A tyrosine on one helix of the target, a bacterial PIN domain-containing protein, offers a binder both an aromatic face and a polar tip. Around it lies a mostly helical site of aliphatic side chains, glutamines and another tyrosine. The binder is a nanobody, and every structure, gain, loss and tie described here is computed rather than measured.

Target sequence: MRVVLDTNILVAASRSNKGASYRLLQLIPDKRFQICLSMPLYLEYLDVLARVEHQLTGVSEQQVVGTVRYLTSQAHLQEIYFHWRPFLPDSEDDMILELTVAAQATRIITFNLKDFRGVEQFGIVAVKPRDFLVEIGEIK

Starting nanobody, numbered sequentially rather than by an antibody scheme: EVQLVESGGGLVQPGRSLTLSCAASGFTVDKYVMGWYRQAPGKQRELVAAIFGFIIMYADSVKGRFTISRDNAKNSIYLQMNSLRPEDTALYYCAAQPGEETFQYWGQGTQVTVSS

Here is the predicted structure of the unmutated complex.
């Protein structure tokens, strides 16, 4: 299945190697799912993780670039050809929803389900990373 | 020019430990995907462990026994192999993936033999 990772998943994985977000990234590539990227989301990953790097010990800018490059190499790369009208309160979350719809993905993996209230009308389910790992049978 | 030089292979008894080293030149190890692969006689080459930026992964067969690490000051990666088994016998390769495709740079390999 195709999925889209909210940027907070990568932030959580950069802060701890013991959580569901880190475990999820370790699975890539995996036959059960494929992550999707657009150019705007790729740029957001780099921008946000560079800012978080100032707050973290042991994660360099080079490590951030290396991680995002790897994810890009395994992702379905989606071009966005249509004008998305604002639907969600935050324009950055609309960018994630736009990608999810355009790529025909069915899951948005995020820690903040409230940001994606209403996406069900597009056939999309917002889920936390641990609940996604349960859904695909990686953990119980 | 990219060069990868492995060392630390040898003959060891089952249950013992061994540390492999890979010194890199021509790039920095913390910016690229770095990995250890192995190939046993008559088998396909398989991933053992890898470092993807800040993510570390292991093959299921070695999880809990092997540890990959990185020393940025020495521009090197290591594979600590504990509780070695005869099925770990293989030629071990260091590899680097500087682009978006498969691993493109390989060392010459170092032989690990686990035998009683």
């Amino acid at each position: 299945m195709r999925v889209v990772l909210d940027t907070n998943i990568l932030v959580a994985a950069s802060r701890s190697n013991k959580g569901a977000s880190y475990r999820l990234l370790q699975l890539i590539p995996d036959k059960r799912f494929q992550i999707c990227l657009s150019m705007p989301l790729y740029l957001e990953y780099l921008d946000v993780l560079a800012r978080v790097e100032h707050q973290l010990t042991g994660v360099s800018e080079q490590q951030v670039v290396g991680t995002v490059r790897y994810l890009t190499s395994q992702a379905h790369l989606q071009e966005i050809y249509f004008h998305w009208r604002p639907f969600l309160p935050d324009s950055e979350d609309d960018m994630i929803l736009e990608l999810t719809v355009a790529a025909q993905a069915t899951r948005i993996i995020t820690f903040n389900l409230k940001d994606f209230r209403g996406v069900e009308q597009f056939g999309i389910v917002a889920v936390k990373p641990r609940d996604f790992l349960v859904e695909i049978g990686e953990i119980k | 020019e990219v060069q990868l030089v492995e060392s630390g292979g040898g003959l060891v008894q089952p249950g013992r430990s061994l540390t492999l080293s890979c010194a890199a030149s021509g790039f920095t190890v913390d910016k690229y995907v770095m990995g250890w692969y192995r190939q046993a006689p008559g088998k396909q080459r398989e991933l053992v462990a890898a470092i993807f930026g800040f993510i570390i992964m292991y093959a299921d067969s070695v999880k809990g026994r092997f540890t990959i690490s990185r020393d940025n000051a020495k521009n090197s990666i290591y594979l600590q192999m504990n509780s070695l088994r005869p099925e770990d016998t293989a030629l071990y390769y260091c590899a680097a993936q500087p682009g978006e495709e498969t691993f493109q740079y390989w060392g010459q390999g170092t032989q690990v033999t686990v035998s009683s």

At the start, binder Val33 and Phe52 rest against that tyrosine, Tyr70, and CDR2 supplies much of the interface. Each variant is made from, and compared with, the best design so far, called the current lead.

## F52Y and I56A

With the CDR2 swaps F52Y and I56A, the variant is predicted to bind more strongly than the starting design. Phe52 lies against target Tyr70 and makes a backbone hydrogen bond to Thr67. Tyr52 instead hydrogen-bonds to the target backbone at Leu25 and touches Thr67, Tyr70 and Leu71. Position 56 keeps its backbone bonds to target Tyr22 and Gln26. The added hydroxyl plausibly helps, though neither swap is isolated. Both are carried forward.

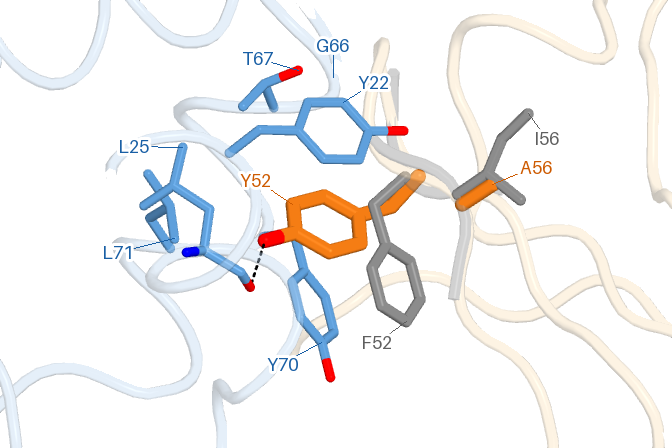
F52Y and I56A, with old side chains gray, new ones orange, and target residues including Tyr22, Leu25 and Tyr70 blue. Each close-up shows one of several predicted models, with close polar atoms joined by dashes; the discussion ignores those that don't recur across predictions.

## K31N

Variant K31N, assessed against the target, shows a computed gain in affinity and becomes the current lead. In CDR1, lysine and asparagine alike only graze target Arg69, so the contacts do not explain the gain. Removing a positive charge near arginine may relieve repulsion.

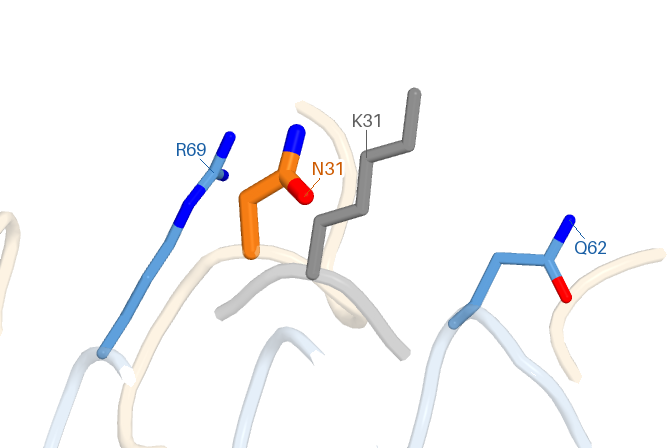
K31N beside target Gln62 and Arg69.

## F54H and A56R

F54H with A56R is expected to make the nanobody a far looser binder. In the current lead, Phe54 of CDR2 nestles among target Ala13, Ser14, Val59, Gln63, Val64 and Thr67, with backbone bonds to Tyr22 and Thr67. The variant cannot be placed reliably. Histidine may be too polar for this pocket, or arginine may disturb the backbone bonds at 56; the effects cannot be separated.

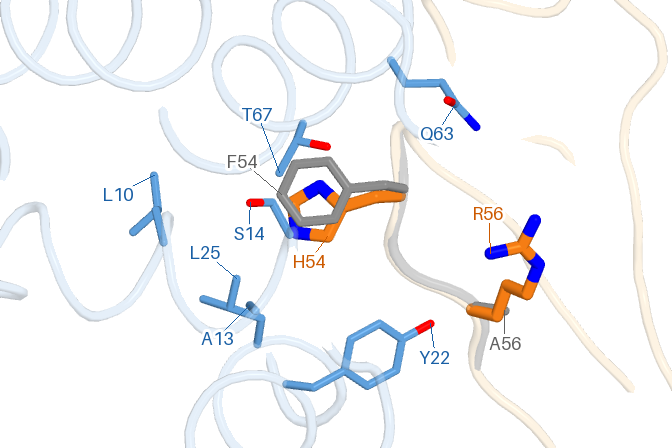
F54H and A56R laid onto the current lead's pose, near target Ala13, Tyr22 and Thr67.

## F54K and M57V

The variant with F54K and M57V is predicted to bind far less avidly than the current lead. No dependable arrangement replaces the pocket contacts of Phe54 or the contact of binder Met57 with target Gln26. Burying lysine's charge is probably costly, although valine may contribute.

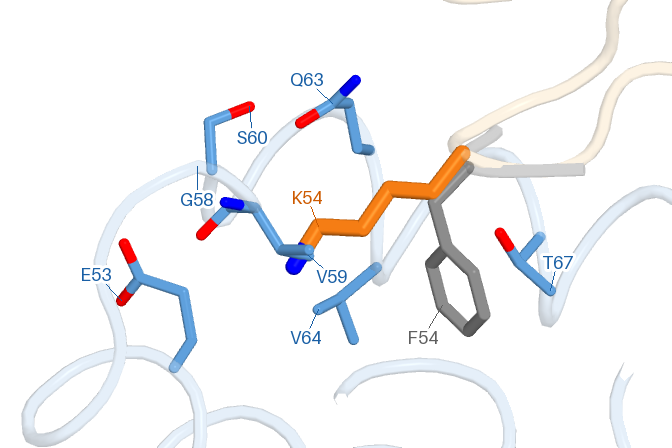
F54K overlaid on the current lead's pose, near target Val59, Gln63 and Val64.

## M57Y

When binding is modelled for M57Y, the variant holds the target less strongly than the current lead. This CDR2 side chain trades target Gln26 for Pro29, and binder Tyr52 loses touch with target Thr67. The bulky ring may nudge the loop out of position.

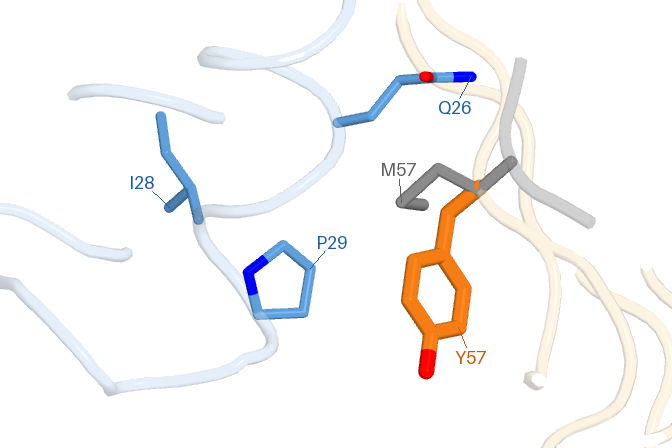
M57Y with target Gln26, Ile28 and Pro29.

## A56V

Variant A56V registers a predicted loss in affinity. The backbone bonds to target Tyr22 and Gln26 survive, but binder Tyr52 again parts from target Thr67. Since position 56 interacts through its main chain, a branched side chain seems to add crowding without useful contact.

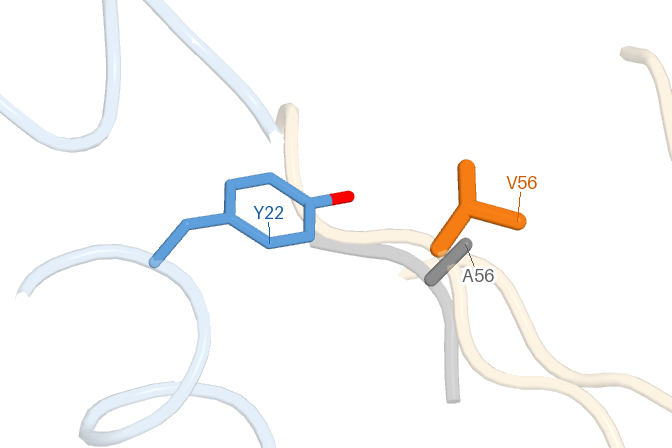
A56V beside target Tyr22.

## F54M

F54M is computed to make the binder far looser than the current lead. Where phenylalanine fills the target pocket, methionine yields no trustworthy bound structure. Both are hydrophobic, which suggests that the pocket also needs the shape and rigidity of a broad ring.

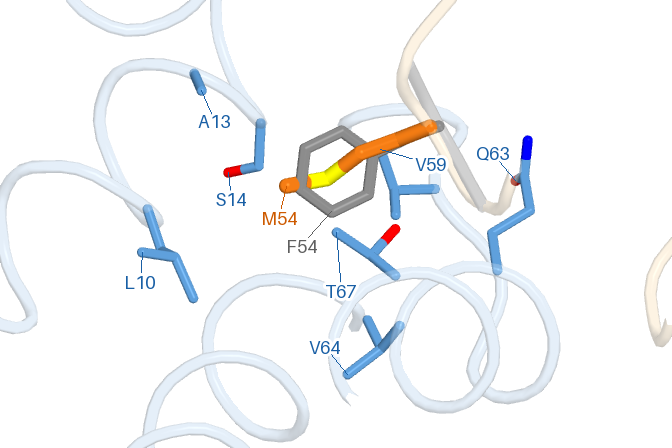
F54M among target Ala13, Ser14, Val59 and Val64.

## N31T

The N31T variant is expected to bind about as well as the current lead. Asparagine brushes target Arg69, whereas threonine makes no lasting contact. The tie fits the idea that shedding lysine matters more than gaining asparagine. Asn31 stays.

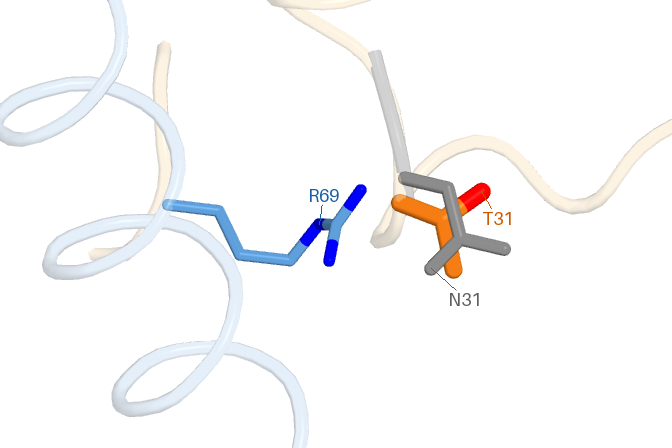
N31T beside target Arg69.

## F54I

Assessed for binding, the F54I variant is predicted to be far weaker than the current lead. It finds no settled position on the target. Isoleucine branches close to the backbone and probably cannot span the pocket from target Ala13 to Val64 as the flat phenyl ring does.

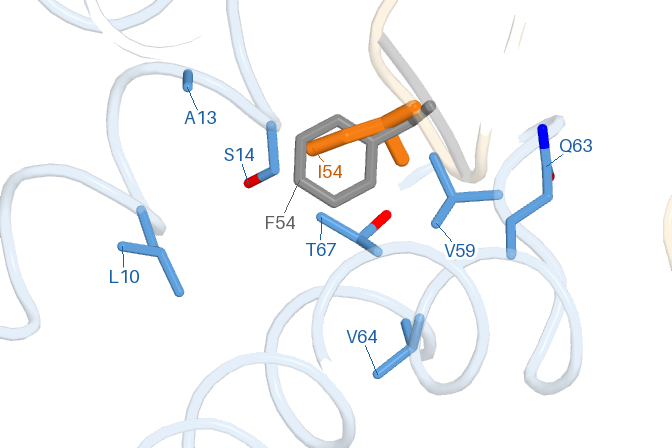
F54I among target Ala13, Val59, Val64 and Thr67.

## I55M and G99D

Pairing I55M in CDR2 with G99D in CDR3 brings a computed loss in affinity. Met55 meets target Tyr22, Leu25 and Gln26 as isoleucine does, and neither glycine nor aspartate at 99 engages the target steadily. However, the hydrogen bonds from binder Tyr52 to target Leu25 and from the Phe54 backbone to target Tyr22 disappear. Their location suggests that methionine shifts CDR2, but aspartate cannot be ruled out.

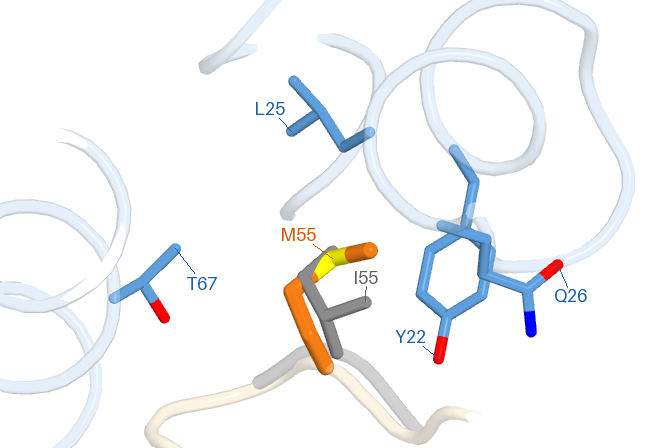
I55M with target Tyr22, Leu25 and Gln26.

## F54W

F54W is predicted to loosen binding relative to the current lead. Tryptophan retains phenylalanine's packing partners, reaches target Tyr22 and Leu49, and hydrogen-bonds to the backbone of Ala13. Its own backbone, however, loses the bond to Tyr22. The pocket apparently admits a larger ring at some cost to main-chain alignment, so extra contacts need not mean a better fit.

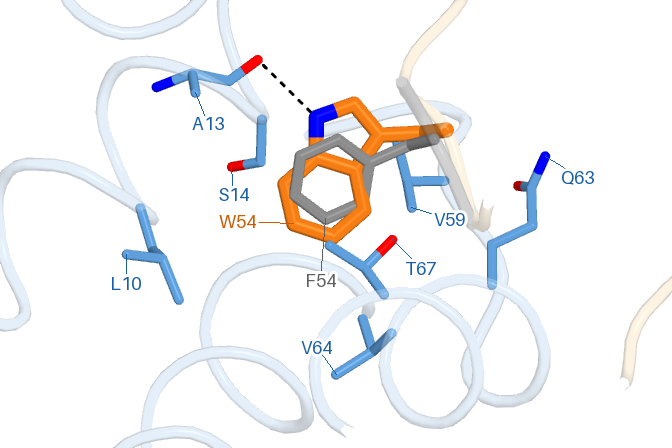
F54W among target Ala13, Ser14, Val59 and Thr67.

## M57S

The M57S variant is modelled as binding about as avidly as the current lead. Methionine leans on target Gln26, while serine scarcely reaches it, so that contact appears to be worth little. Position 57 seems to tolerate a small residue better than a bulky ring. Met57 is retained.

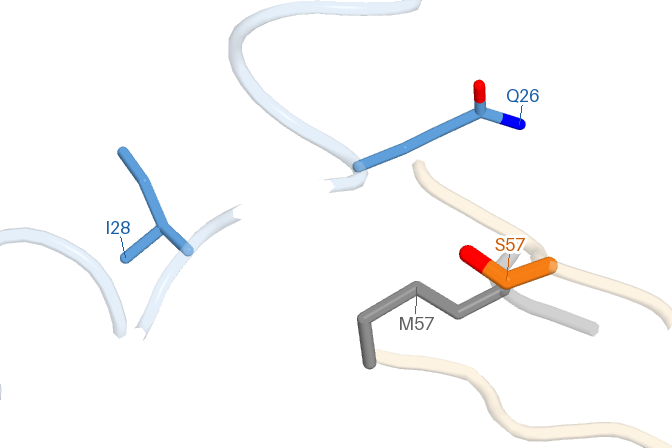
M57S beside target Gln26 and Ile28.

## G99F

When binding is computed for G99F, the variant holds the target far more strongly and becomes the current lead. Glycine makes no persistent contact, but Phe99 lies against target Arg69 and Tyr70, and its backbone hydrogen-bonds to Ser73 and Gln74. A phenyl ring suits both tyrosine's aromatic surface and arginine's aliphatic stem, and probably anchors CDR3 where its main chain can reach polar partners.

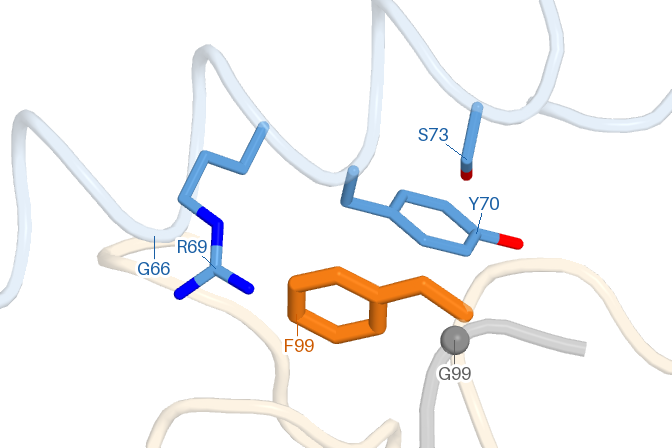
G99F with target Gly66, Arg69, Tyr70 and Ser73.

## F54S

Variant F54S shows a large predicted loss in affinity. Even with Phe99 present, no reliable complex emerges. Small, polar serine would presumably leave empty the space that Phe54 fills beside target Val59 and Val64.

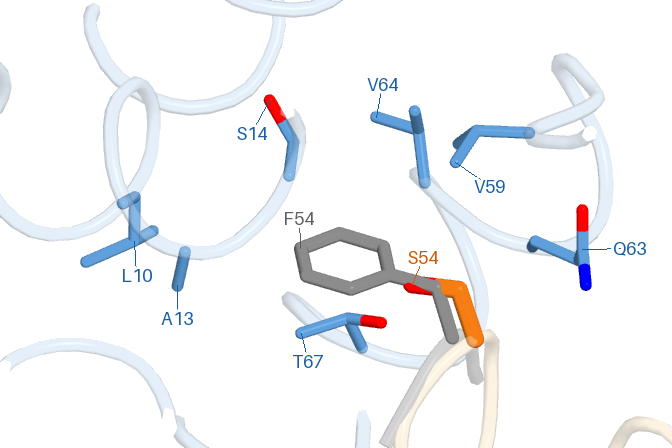
F54S superimposed on the current lead's pose, near target Ala13, Val59 and Val64.

## I55L

I55L is expected to make the binder far looser than the current lead. Leucine keeps target Tyr22 and Leu25 but loses Gln26. Binder Tyr52 also gives up its bond to target Leu25 and its contact with Thr67, and Phe54 separates from target Val64. As with methionine, the neighbours suffer, suggesting that isoleucine's branch near the backbone braces CDR2.

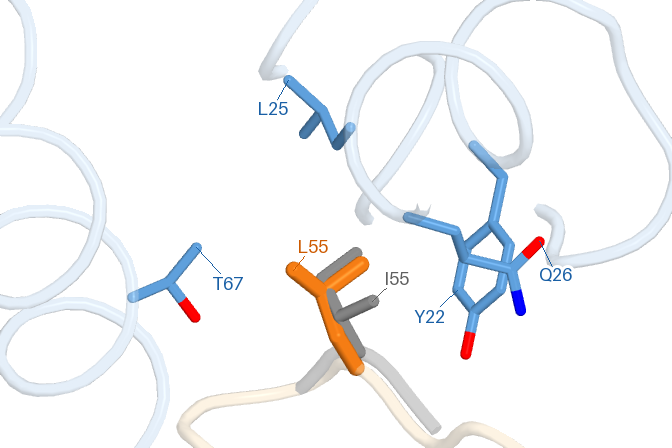
I55L with target Tyr22, Leu25, Gln26 and Thr67.

## F54R

The F54R variant is predicted to bind far less avidly than the current lead. Its placement is too uncertain to assign contacts. Arginine has a flat end, but its charge and length probably suit the largely nonpolar pocket much less than phenylalanine does.

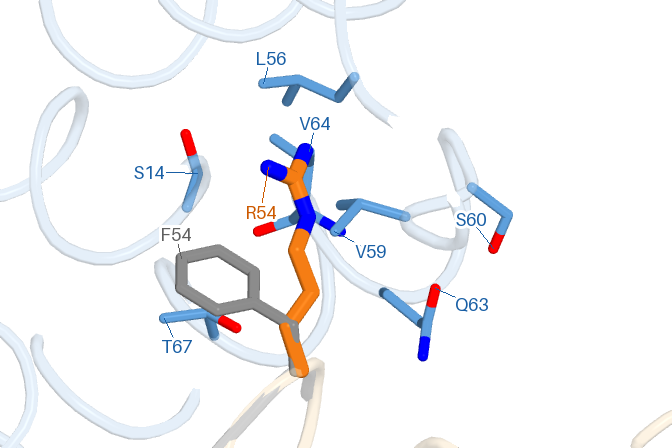
F54R laid onto the current lead's pose, near target Ser14, Val59 and Gln63.

## F99T

In modelled binding, the F99T variant is far weaker than the current lead. Threonine still touches target Arg69 but loses Tyr70 and the backbone bonds to Ser73 and Gln74. A hydrogen bond that binder Asn31 makes to Arg69 in the current lead also goes. This supports the inference that the ring holds the surrounding polar contacts in place.

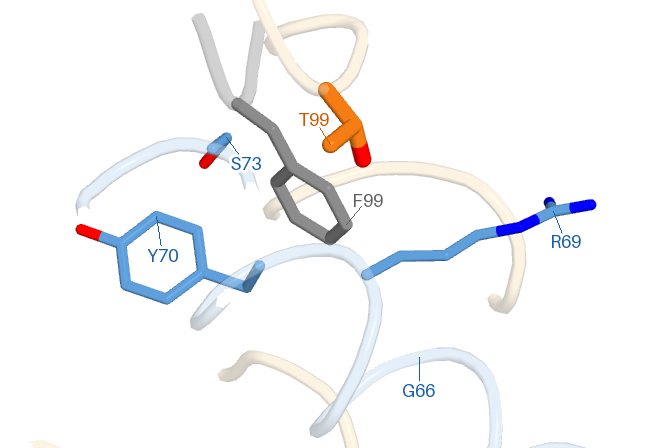
F99T with target Arg69, Tyr70 and Ser73.

## G53H

Variant G53H gives a large computed loss in affinity. Gly53 of CDR2 skims target Gln63, Gly66 and Thr67, whereas the histidine variant has no credible docked arrangement. There is probably little room for a side chain so near the helix, and the loop may also need glycine's backbone freedom.

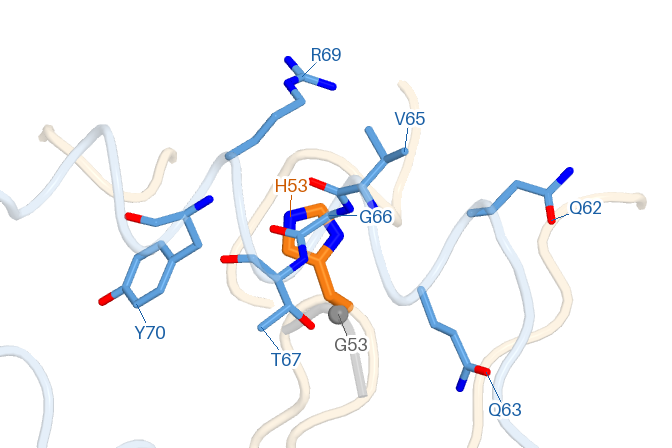
G53H overlaid on the current lead's pose, near target Gln63, Gly66 and Thr67.

## What the target asks of a binder

The best design carries K31N, F52Y, I56A and G99F. It has a confidently modelled interface and is predicted to bind far better than the start.

Its sequence: EVQLVESGGGLVQPGRSLTLSCAASGFTVDNYVMGWYRQAPGKQRELVAAIYGFIAMYADSVKGRFTISRDNAKNSIYLQMNSLRPEDTALYYCAAQPFEETFQYWGQGTQVTVSS

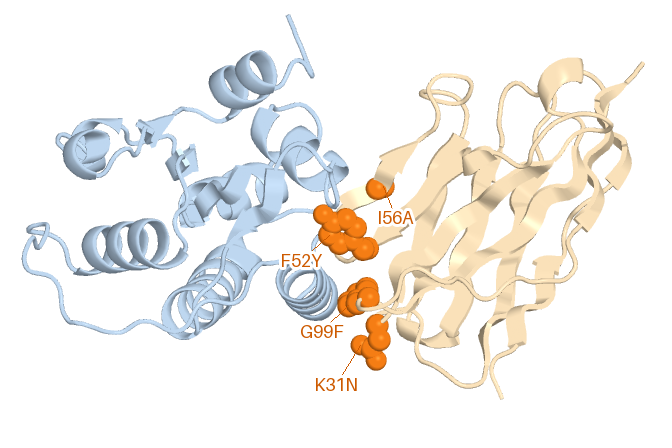
The final complex, with the target pale blue, the binder pale orange and side chains that differ from the start as orange spheres.

The predictions favor two aromatic anchors on the binder. Phe54 fills the target pocket around Ala13, Val59 and Val64, where tryptophan does worse and the aliphatic, polar and charged replacements tried do far worse. Phe99 covers target Arg69 and Tyr70, a role that neither glycine nor threonine fills.

Around these anchors, they favor a closely fitted CDR2: tyrosine at 52 reaching the target backbone at Leu25, glycine at 53, isoleucine at 55 and a small residue at 56. Binder position 31 accepts neutral asparagine or threonine, and 57 accepts methionine or serine. The predictions argue against lysine at 31, added bulk at 53, 56 or 57, and even conservative swaps at 55 that unsettle the loop's hydrogen bonds.